Our starting design is a 65-residue helical minibinder, set against RuvA, a subunit of the Holliday junction branch migration complex, from the Terrabacteria group.

The target sequence is: MIRGVRGTLVAKRSGEVLVDVQGVTFRVQTSATTLQELGEPGDLVSLVTHLIVREDELALYGFATEAELELFLSLLAVSGVGPRGALNLLSLAAPDRLTEWIRGERIEELARAPGIGKKTASRIVLELRGRLPALTEVQAGEPIDQELVAALQALGYTAQEARQAATHPEVRRAPSLEERIVAALRQLAPP

The starting binder is: SAARRLVRALSRVFPMLVRALPGAPDRAATRRDLARIIAAQRRFAGPEFYPEIAEQEREYDRLFN

Co-folded model of the target and the binder:
């Protein structure tokens, strides 16, 4: 249904953001980790989203990256993990570290999340440890250009803006750091 | 160092953006990016870059002021 929103950040609140998309304001529920990566009200933001439809509720969940969304959906599929529990897990650590805890069977670390006990943490490990290699392997051949991201952030762009520009095919094709910066700035130009 | 590599990369990007300015789809965005490059270099540069940054500031002024 709604797989992404792109617009102007209106507000950041506990567990959610408001995004204005050409006069329509979307409430997007998210993790503390994603909130820290987004800029300030007034900035352009782009989120990947998933709509959860319940009998009495429509709720939009969103993250800065597809990897975060895929991890959220994987967590949500585990018995005993609801959307709030999944957000709490994603708020404990970046996706890479959370993945490491699941593979390493670090049940005590997972159980630190509000609403996640040791029983549920054990289910997370059981259900997901074999699935997470596939997510990591899908992204293994295209590492993020950390120098490019750092350069763009030094120029005042957010981490989200910098990472999104760094993944653009035109940017990835450029042979030098300098040419990648120029290509990325082209992608970041406001309308 | 990371800071030195950043400043060097930005010093090379500056003239690339200036050369692209006549065909730039958004001159205002390019002007802003050039100003941001100068500001970032001033923040992170060691003394060996100061003459080059000063030249870039003069070029920026010629182009836009």
């Amino acid at each position: 249904m709604i797989r992404g929103v792109r617009g102007t950040l209106v507000a950041k609140r506990s567990g959610e953001v408001l995004v204005d998309v050409q006069g329509v304001t979307f409430r997007v529920q998210t993790s503390a980790t994603t909130l820290q990566e987004l800029g300030e009200p007034g900035d352009l933001v782009s989120l990947v989203t998933h709509l959860i439809v319940r009998e009495d509720e429509l709720a939009l969940y969103g993250f800065a990256t597809e990897a975060e969304l895929e991890l959220f959906l994987s967590l949500l599929a585990v018995s005993g993990v609801g959307p709030r529990g999944a957000l709490n897990l994603l708020s404990l650590a970046a996706p890479d570290r959370l993945t490491e805890w699941i593979r390493g069977e670090r049940i005590e670390e997972l159980a630190r999340a509000p609403g996640i006990g040791k029983k549920t943490a054990s289910r997370i490990v059981l259900e997901l440890r074999g699935r997470l290699p596939a997510l990591t392997e899908v992204q293994a051949g295209e590492p993020i250009d950390q120098e490019l991201v750092a350069a763009l952030q030094a120029l005042g762009y957010t981490a989200q803006e910098a990472r999104q520009a760094a993944t653009h095919p035109e940017v990835r094709r450029a042979p030098s750091l300098e040419e990648r910066i120029v290509a990325a700035l082209r992608q970041l130009a406001p309308p | 160092s990371a800071a030195r590599r950043l400043v060097r990369a930005l010093s090379r990007v500056f003239p690339m953006l200036v050369r692209a300015l006549p065909g730039a789809p958004d001159r205002a965005a390019t002007r802003r990016d050039l100003a941001r490059i100068i500001a970032a270099q001033r923040r992170f540069a060691g003394p060996e870059f100061y003459p080059e940054i000063a030249e870039q500031e003069r070029e920026y002024d010629r182009l836009f002021n």

Every structure and outcome here is computed, so a change is judged by its predicted interface and never by a measurement at the bench.

The binder lays its first two helices against the C-terminal end of the target. From helix 1, L6, A9, L10, V13, M16 and L17 meet a largely nonpolar surface that includes the target's A151, A154, L155, L177, I181, V182 and L185. Beside them, the binder's R5 and R12 form salt bridges with the target's E147 and E178. From helix 2, I37 rests against the target's L155, D33 hydrogen-bonds to its Y157, and R36 reaches both. We compare each variant with the incumbent, the best design so far.

We begin with V13H and R36L together. The binder's V13 sits against the target's E178 and I181, while R36 lies along L155 and hydrogen-bonds to its backbone and to Y157. The variant comes out far behind in the prediction. It has no reliable placement on the target, so there are no new contacts to read. A polar ring on a greasy surface and the loss of arginine's hydrogen bonds could both hurt, but this pair cannot separate them.

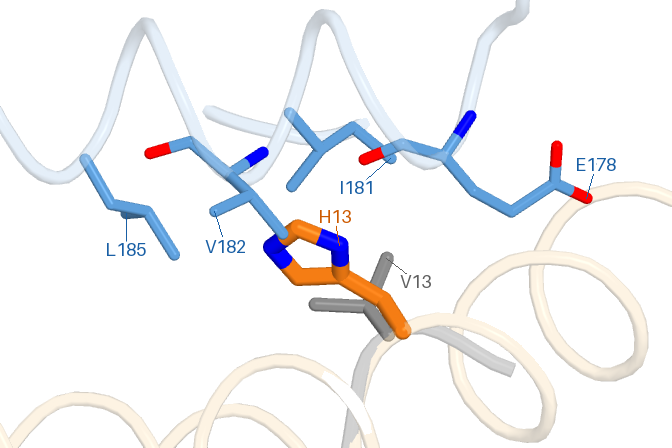
V13H, with the variant laid onto the earlier pose near the target's E178, I181, V182 and L185; the old side chain is gray, the new one orange and the target's residues blue. Each close-up shows one of several predicted models, with close polar atoms joined by dashes; some don't hold up in repeat predictions, and the text doesn't count them.

Next is L6V, in helix 1, where the leucine touches the target's A151 and A154. Predicted binding is about the same, and the starting design stays. The shorter valine reaches only A151, and the pose shifts. The binder's A9, L10 and F44 pick up E178, I181 and A154 respectively, while L17 loses L185. These exchanges may roughly cancel.

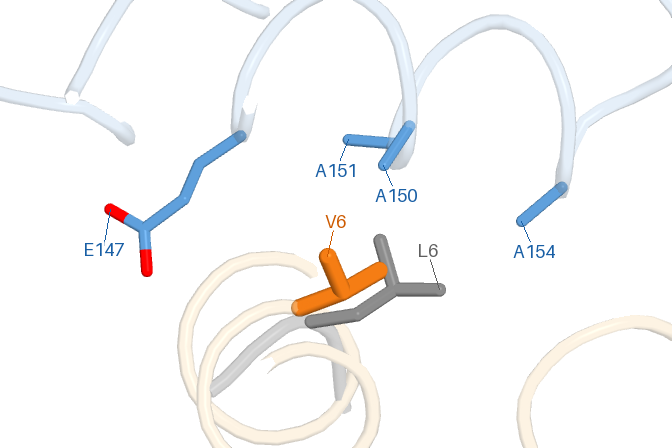
L6V, with the old binder laid onto the new pose, beside the target's E147, A150, A151 and A154.

R32F changes a helix 2 arginine that only grazes the target's P190. Again the prediction hardly moves, and we keep the incumbent. The phenylalanine finds no lasting partner, although the binder's R36 gains contact with Y157 and L17 loses L185. An aromatic ring presumably offers little when it has no surface to lie against.

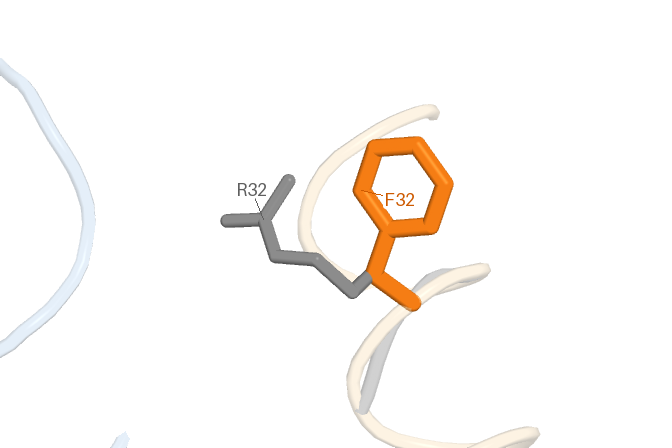
R32F, with the old binder laid onto the new pose and no target residue near enough to draw.

Now we pair Q41S with F44L, farther along helix 2. Q41 has no persistent contact with the target, and F44 just brushes A154. The modelled interaction gets stronger, and this variant becomes the incumbent. S41 still stays clear of the target and L44 still brushes A154, but the binder's R43 now hydrogen-bonds to the backbone of A154. Perhaps smaller neighbours let that arginine settle into place, though neither mutation can be credited separately.

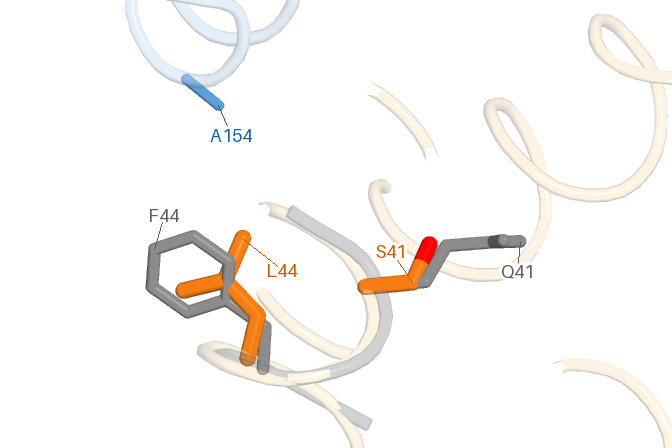
Q41S and F44L, shown with the target's A154.

On that background come R5G and R43E. The binder's R5 forms the salt bridge with E147, and R43 makes the backbone hydrogen bond we have just seen. Predicted binding is weaker, so both arginines stay. Neither replacement holds any contact with the target. Glycine has no side chain to pair with E147, and glutamate cannot donate a hydrogen bond to a backbone carbonyl, so either loss might account for the result.

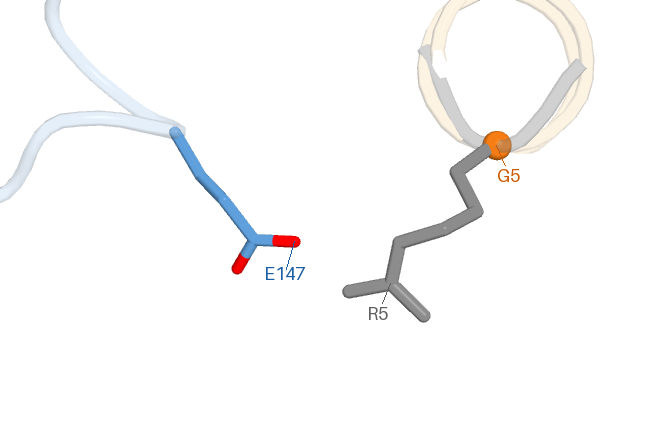
R5G, shown with the target's E147.

D33S alters the helix 2 aspartate that hydrogen-bonds to the target's Y157 and leans against L185. This variant comes out ahead in the prediction, and we carry S33 forward. The serine gives up that hydrogen bond and only skims L185. Meanwhile the binder's R36 comes to lie against Y157, and A40 loses contact with A154. A plausible reading is that a charged carboxylate is costly beside a leucine, and that a small neutral side chain leaves R36 more room. A hydrogen bond is not always worth keeping.

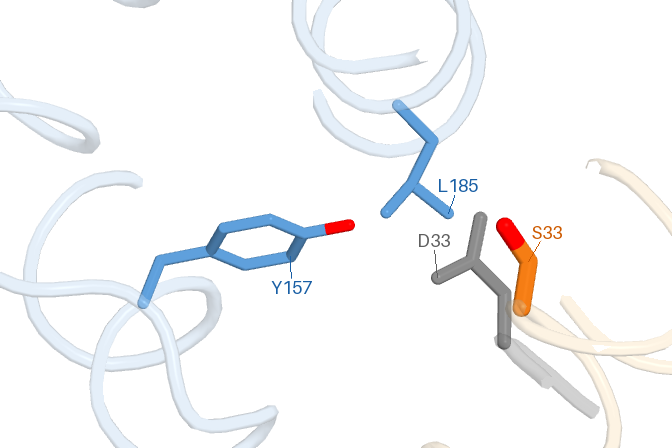
D33S, shown with the target's Y157 and L185.

Back in helix 1, we combine R12K and P15R. R12 lies against the target's E178 and forms a salt bridge with it, while P15 makes no regular contact. The modelled interaction strengthens, and both mutations join the incumbent. K12 keeps the arginine's contacts and R15 stays off the target, but the binder's A9 gains E178 and V13 gains V182. Proline lacks the backbone NH that a helix uses for hydrogen bonding, so replacing it may help this helix seat itself. That remains an inference, because the mutations arrive together.

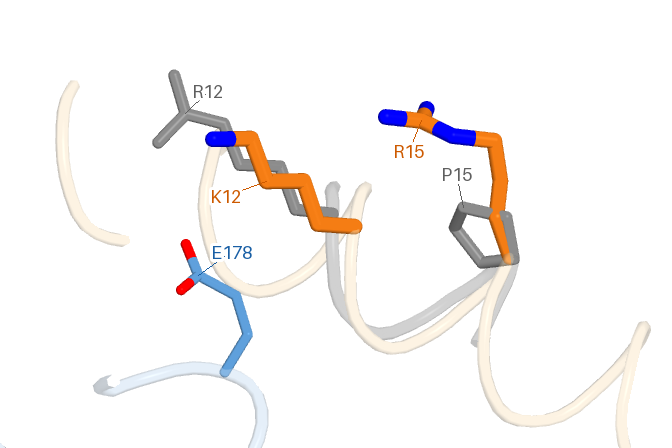
R12K and P15R, shown with the target's E178.

The next variant carries A29L and R36W. The binder's A29 lightly touches the target's A189, and R36 now both lies against and hydrogen-bonds to L155 and Y157. Predicted binding is much weaker, and the pair is dropped. No trustworthy pose emerges. Tryptophan is rigid and unlikely to reproduce arginine's hydrogen bonds, though the added bulk at position 29 may also contribute.

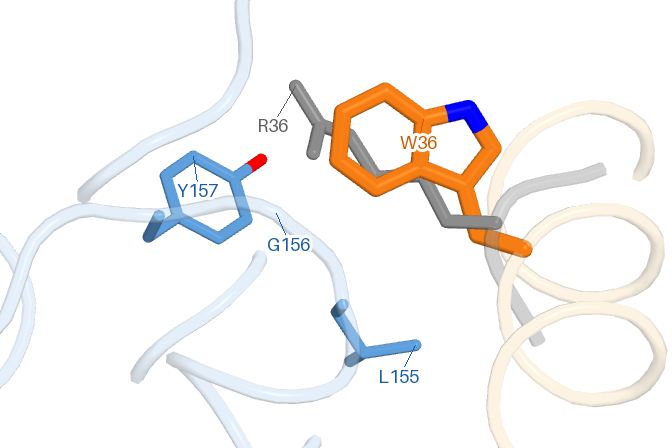
R36W, shown with the target's L155, G156 and Y157.

Then we take R36L by itself, replacing that same arginine at L155 and Y157. It falls behind the incumbent in the prediction. The leucine loses those partners and touches the target's P191 instead. With the mutation isolated, we can infer that nonpolar bulk is a poor substitute for arginine's reach and hydrogen-bond donors. The much larger setback with V13H hints that the histidine hurts too, although the backgrounds differ.

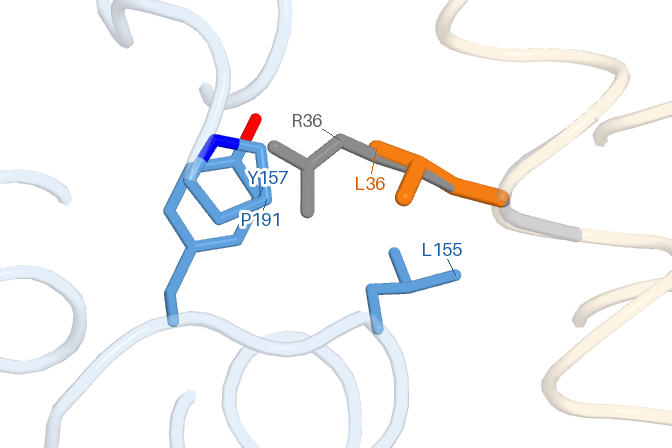
R36L, with the old binder laid onto the new pose, beside the target's L155, Y157 and P191.

One turn along helix 2, A40F replaces an alanine that sits against the target's L155. The modelled interaction gets much weaker, so the alanine stays. The phenylalanine contacts A154 in place of L155, and the binder's L10 gains I181. That exchange alone does not explain so large a drop. The ring is probably too big for a spot where the helix runs close to the target.

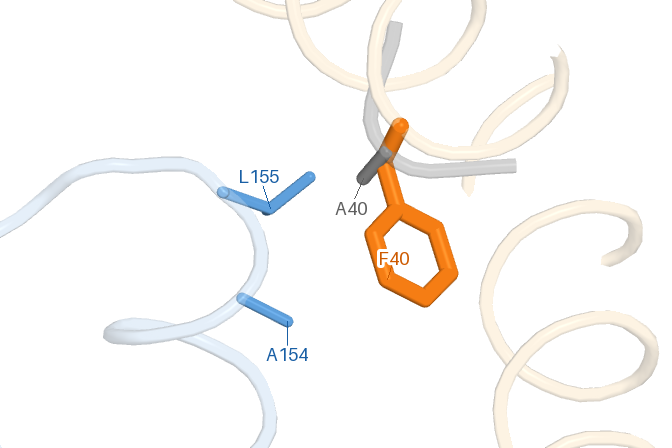
A40F, shown with the target's A154 and L155.

R43P changes the binder arginine that hydrogen-bonds to the backbone of the target's A154. This one lands far behind in the prediction and is set aside. Proline makes no sustained contact with the target. It removes the hydrogen bond and probably also distorts helix 2, which could explain why the drop exceeds that of the variant with glutamate here.

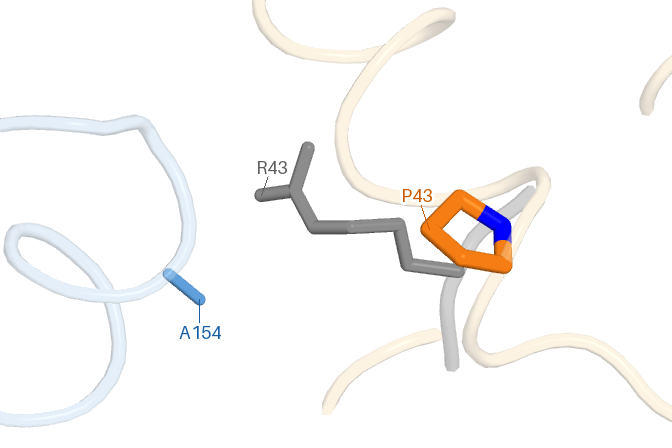
R43P, shown with the target's A154.

We turn to K12R with A54R. The binder's K12 rests on E178 and forms a salt bridge with it, while A54, in helix 3, has no stable contact with the target. Predicted binding is essentially unchanged, and the incumbent remains. R12 makes the same contacts as the lysine, and R54 does not engage the target. Either positive side chain seems to suit E178.

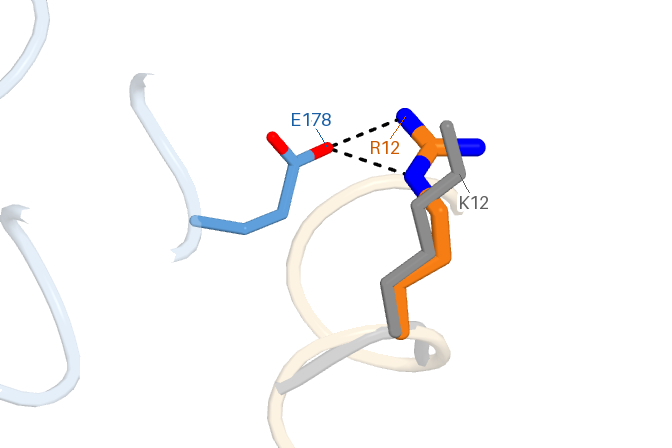
K12R, shown with the target's E178.

R32N and R43Y both fall in helix 2. In the incumbent, R32 rests against the target's P190, and R43 bonds to the A154 backbone. The modelled interaction weakens, and neither mutation is kept. N32 only brushes Y157, and Y43 finds no consistent partner. Losing the R43 hydrogen bond would fit the other variants at that position, but the lost P190 contact could matter as well.

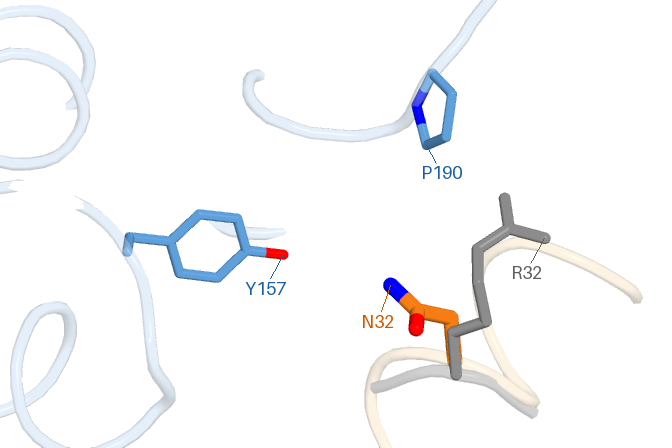
R32N, shown with the target's Y157 and P190.

Now K12R is paired with A54E, again changing the lysine at the target's E178 and the helix 3 alanine outside the interface. The prediction puts it level with the incumbent, which stays. The salt bridge persists, and E54 makes no lasting contact. Position 54 thus appears indifferent to the sign of its charge. Restoring R12 has had no evident cost in either pairing, which points tentatively to P15R as the source of the earlier gain.

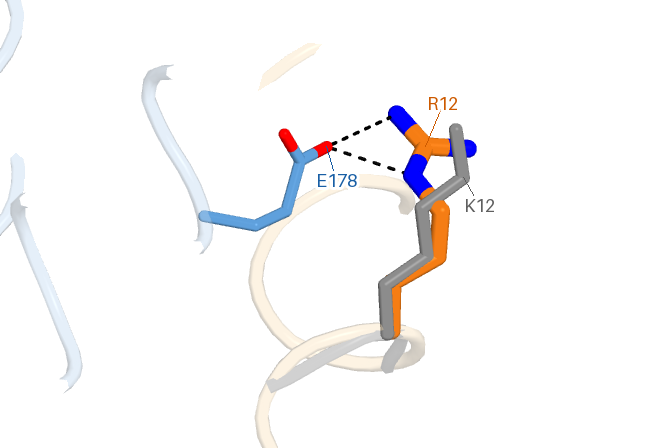
K12R, shown beside the target's E178.

A9M lengthens a helix 1 alanine that touches the target's E178. Predicted binding is weaker, and we keep A9. The methionine reaches L177, E178 and I181, yet the binder's V13 loses V182 and A40 loses L155. The longer side chain may act as a wedge, making contacts of its own while lifting other parts of the binder away.

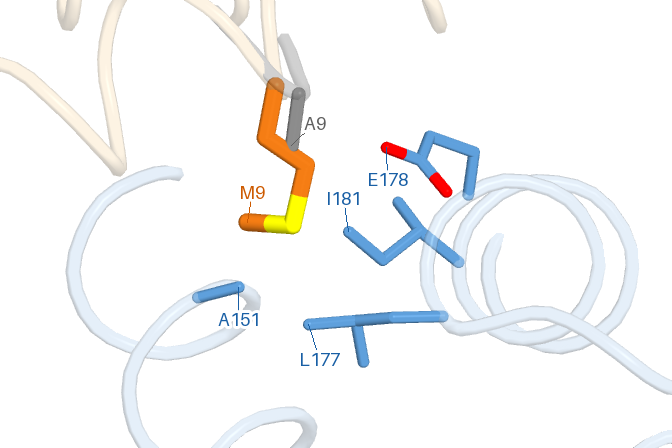
A9M, shown with the target's A151, L177, E178 and I181.

Next we combine R32L and S33V, where the arginine lies against the target's P190 and the serine skims L185. The variant trails in the prediction and is not carried forward. L32 meets P191, and V33 still only skims L185. Elsewhere in the binder, A9 trades E178 for L177, A40 gains A154, and L17 loses V182. R36 picks up P191 but loses its hydrogen bond to Y157. That lost bond is a plausible cause, though we cannot assign it to either mutation.

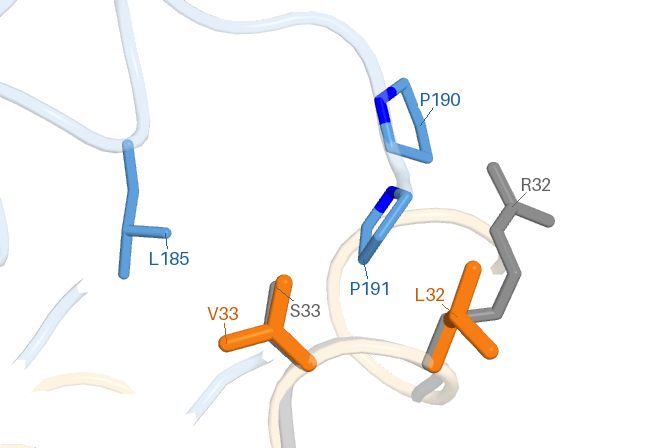
R32L and S33V, with the old binder laid onto the new pose, beside the target's L185, P190 and P191.

L10T changes the helix 1 leucine that sits against the target's L155. The modelled interaction is weaker, so the leucine stays. Threonine makes only glancing contact with L155. Being shorter and more polar, it probably leaves this hydrophobic patch poorly covered.

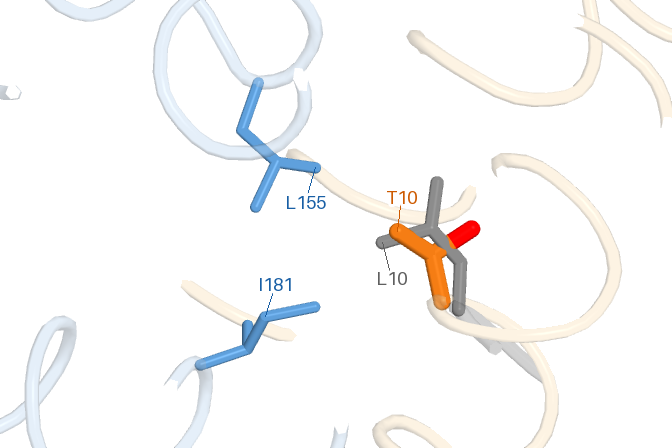
L10T, shown with the target's L155 and I181.

The best design overall is therefore the incumbent carrying R12K, P15R, D33S, Q41S and F44L. It has a confidently predicted interface and comes out far ahead of the starting design in the prediction.

Its sequence is: SAARRLVRALSKVFRMLVRALPGAPDRAATRRSLARIIAASRRLAGPEFYPEIAEQEREYDRLFN

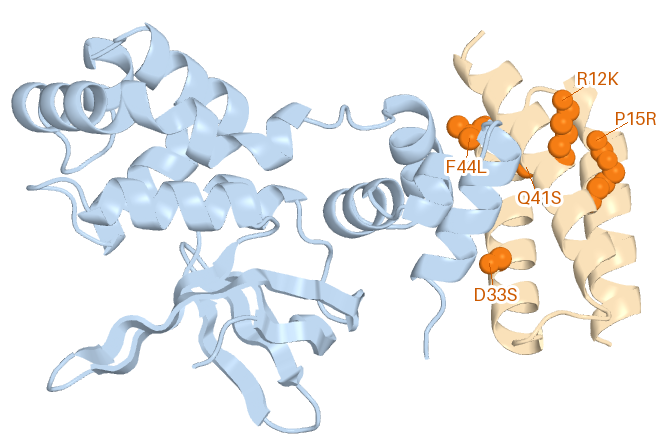
The whole final complex, with the target in pale blue, the binder in pale orange and the side chains that differ from the start as orange spheres.

So what does this target want from a binder? The predictions favor a close-fitting nonpolar face, with the binder's L10, I37 and A40 around the target's L155, and V13, M16 and L17 over the patch around V182. Position 10 does better with leucine than threonine, positions 9 and 40 with alanine than the larger residues tried, and position 6 accepts leucine or valine.

Around that face, the predictions favor arginine at binder position 36 for the L155 backbone and Y157, arginine at 43 for the A154 backbone, and lysine or arginine at 12 for E178. Small, neutral serine is preferred to aspartate at 33. R15, S41 and L44 are worth retaining, though each arrives as part of a pair, and position 54 appears permissive. The changes to avoid are those that trade the hydrogen-bonding arginines for hydrophobic residues, force bulk into the close-fitting alanine positions, or put a proline into helix 2.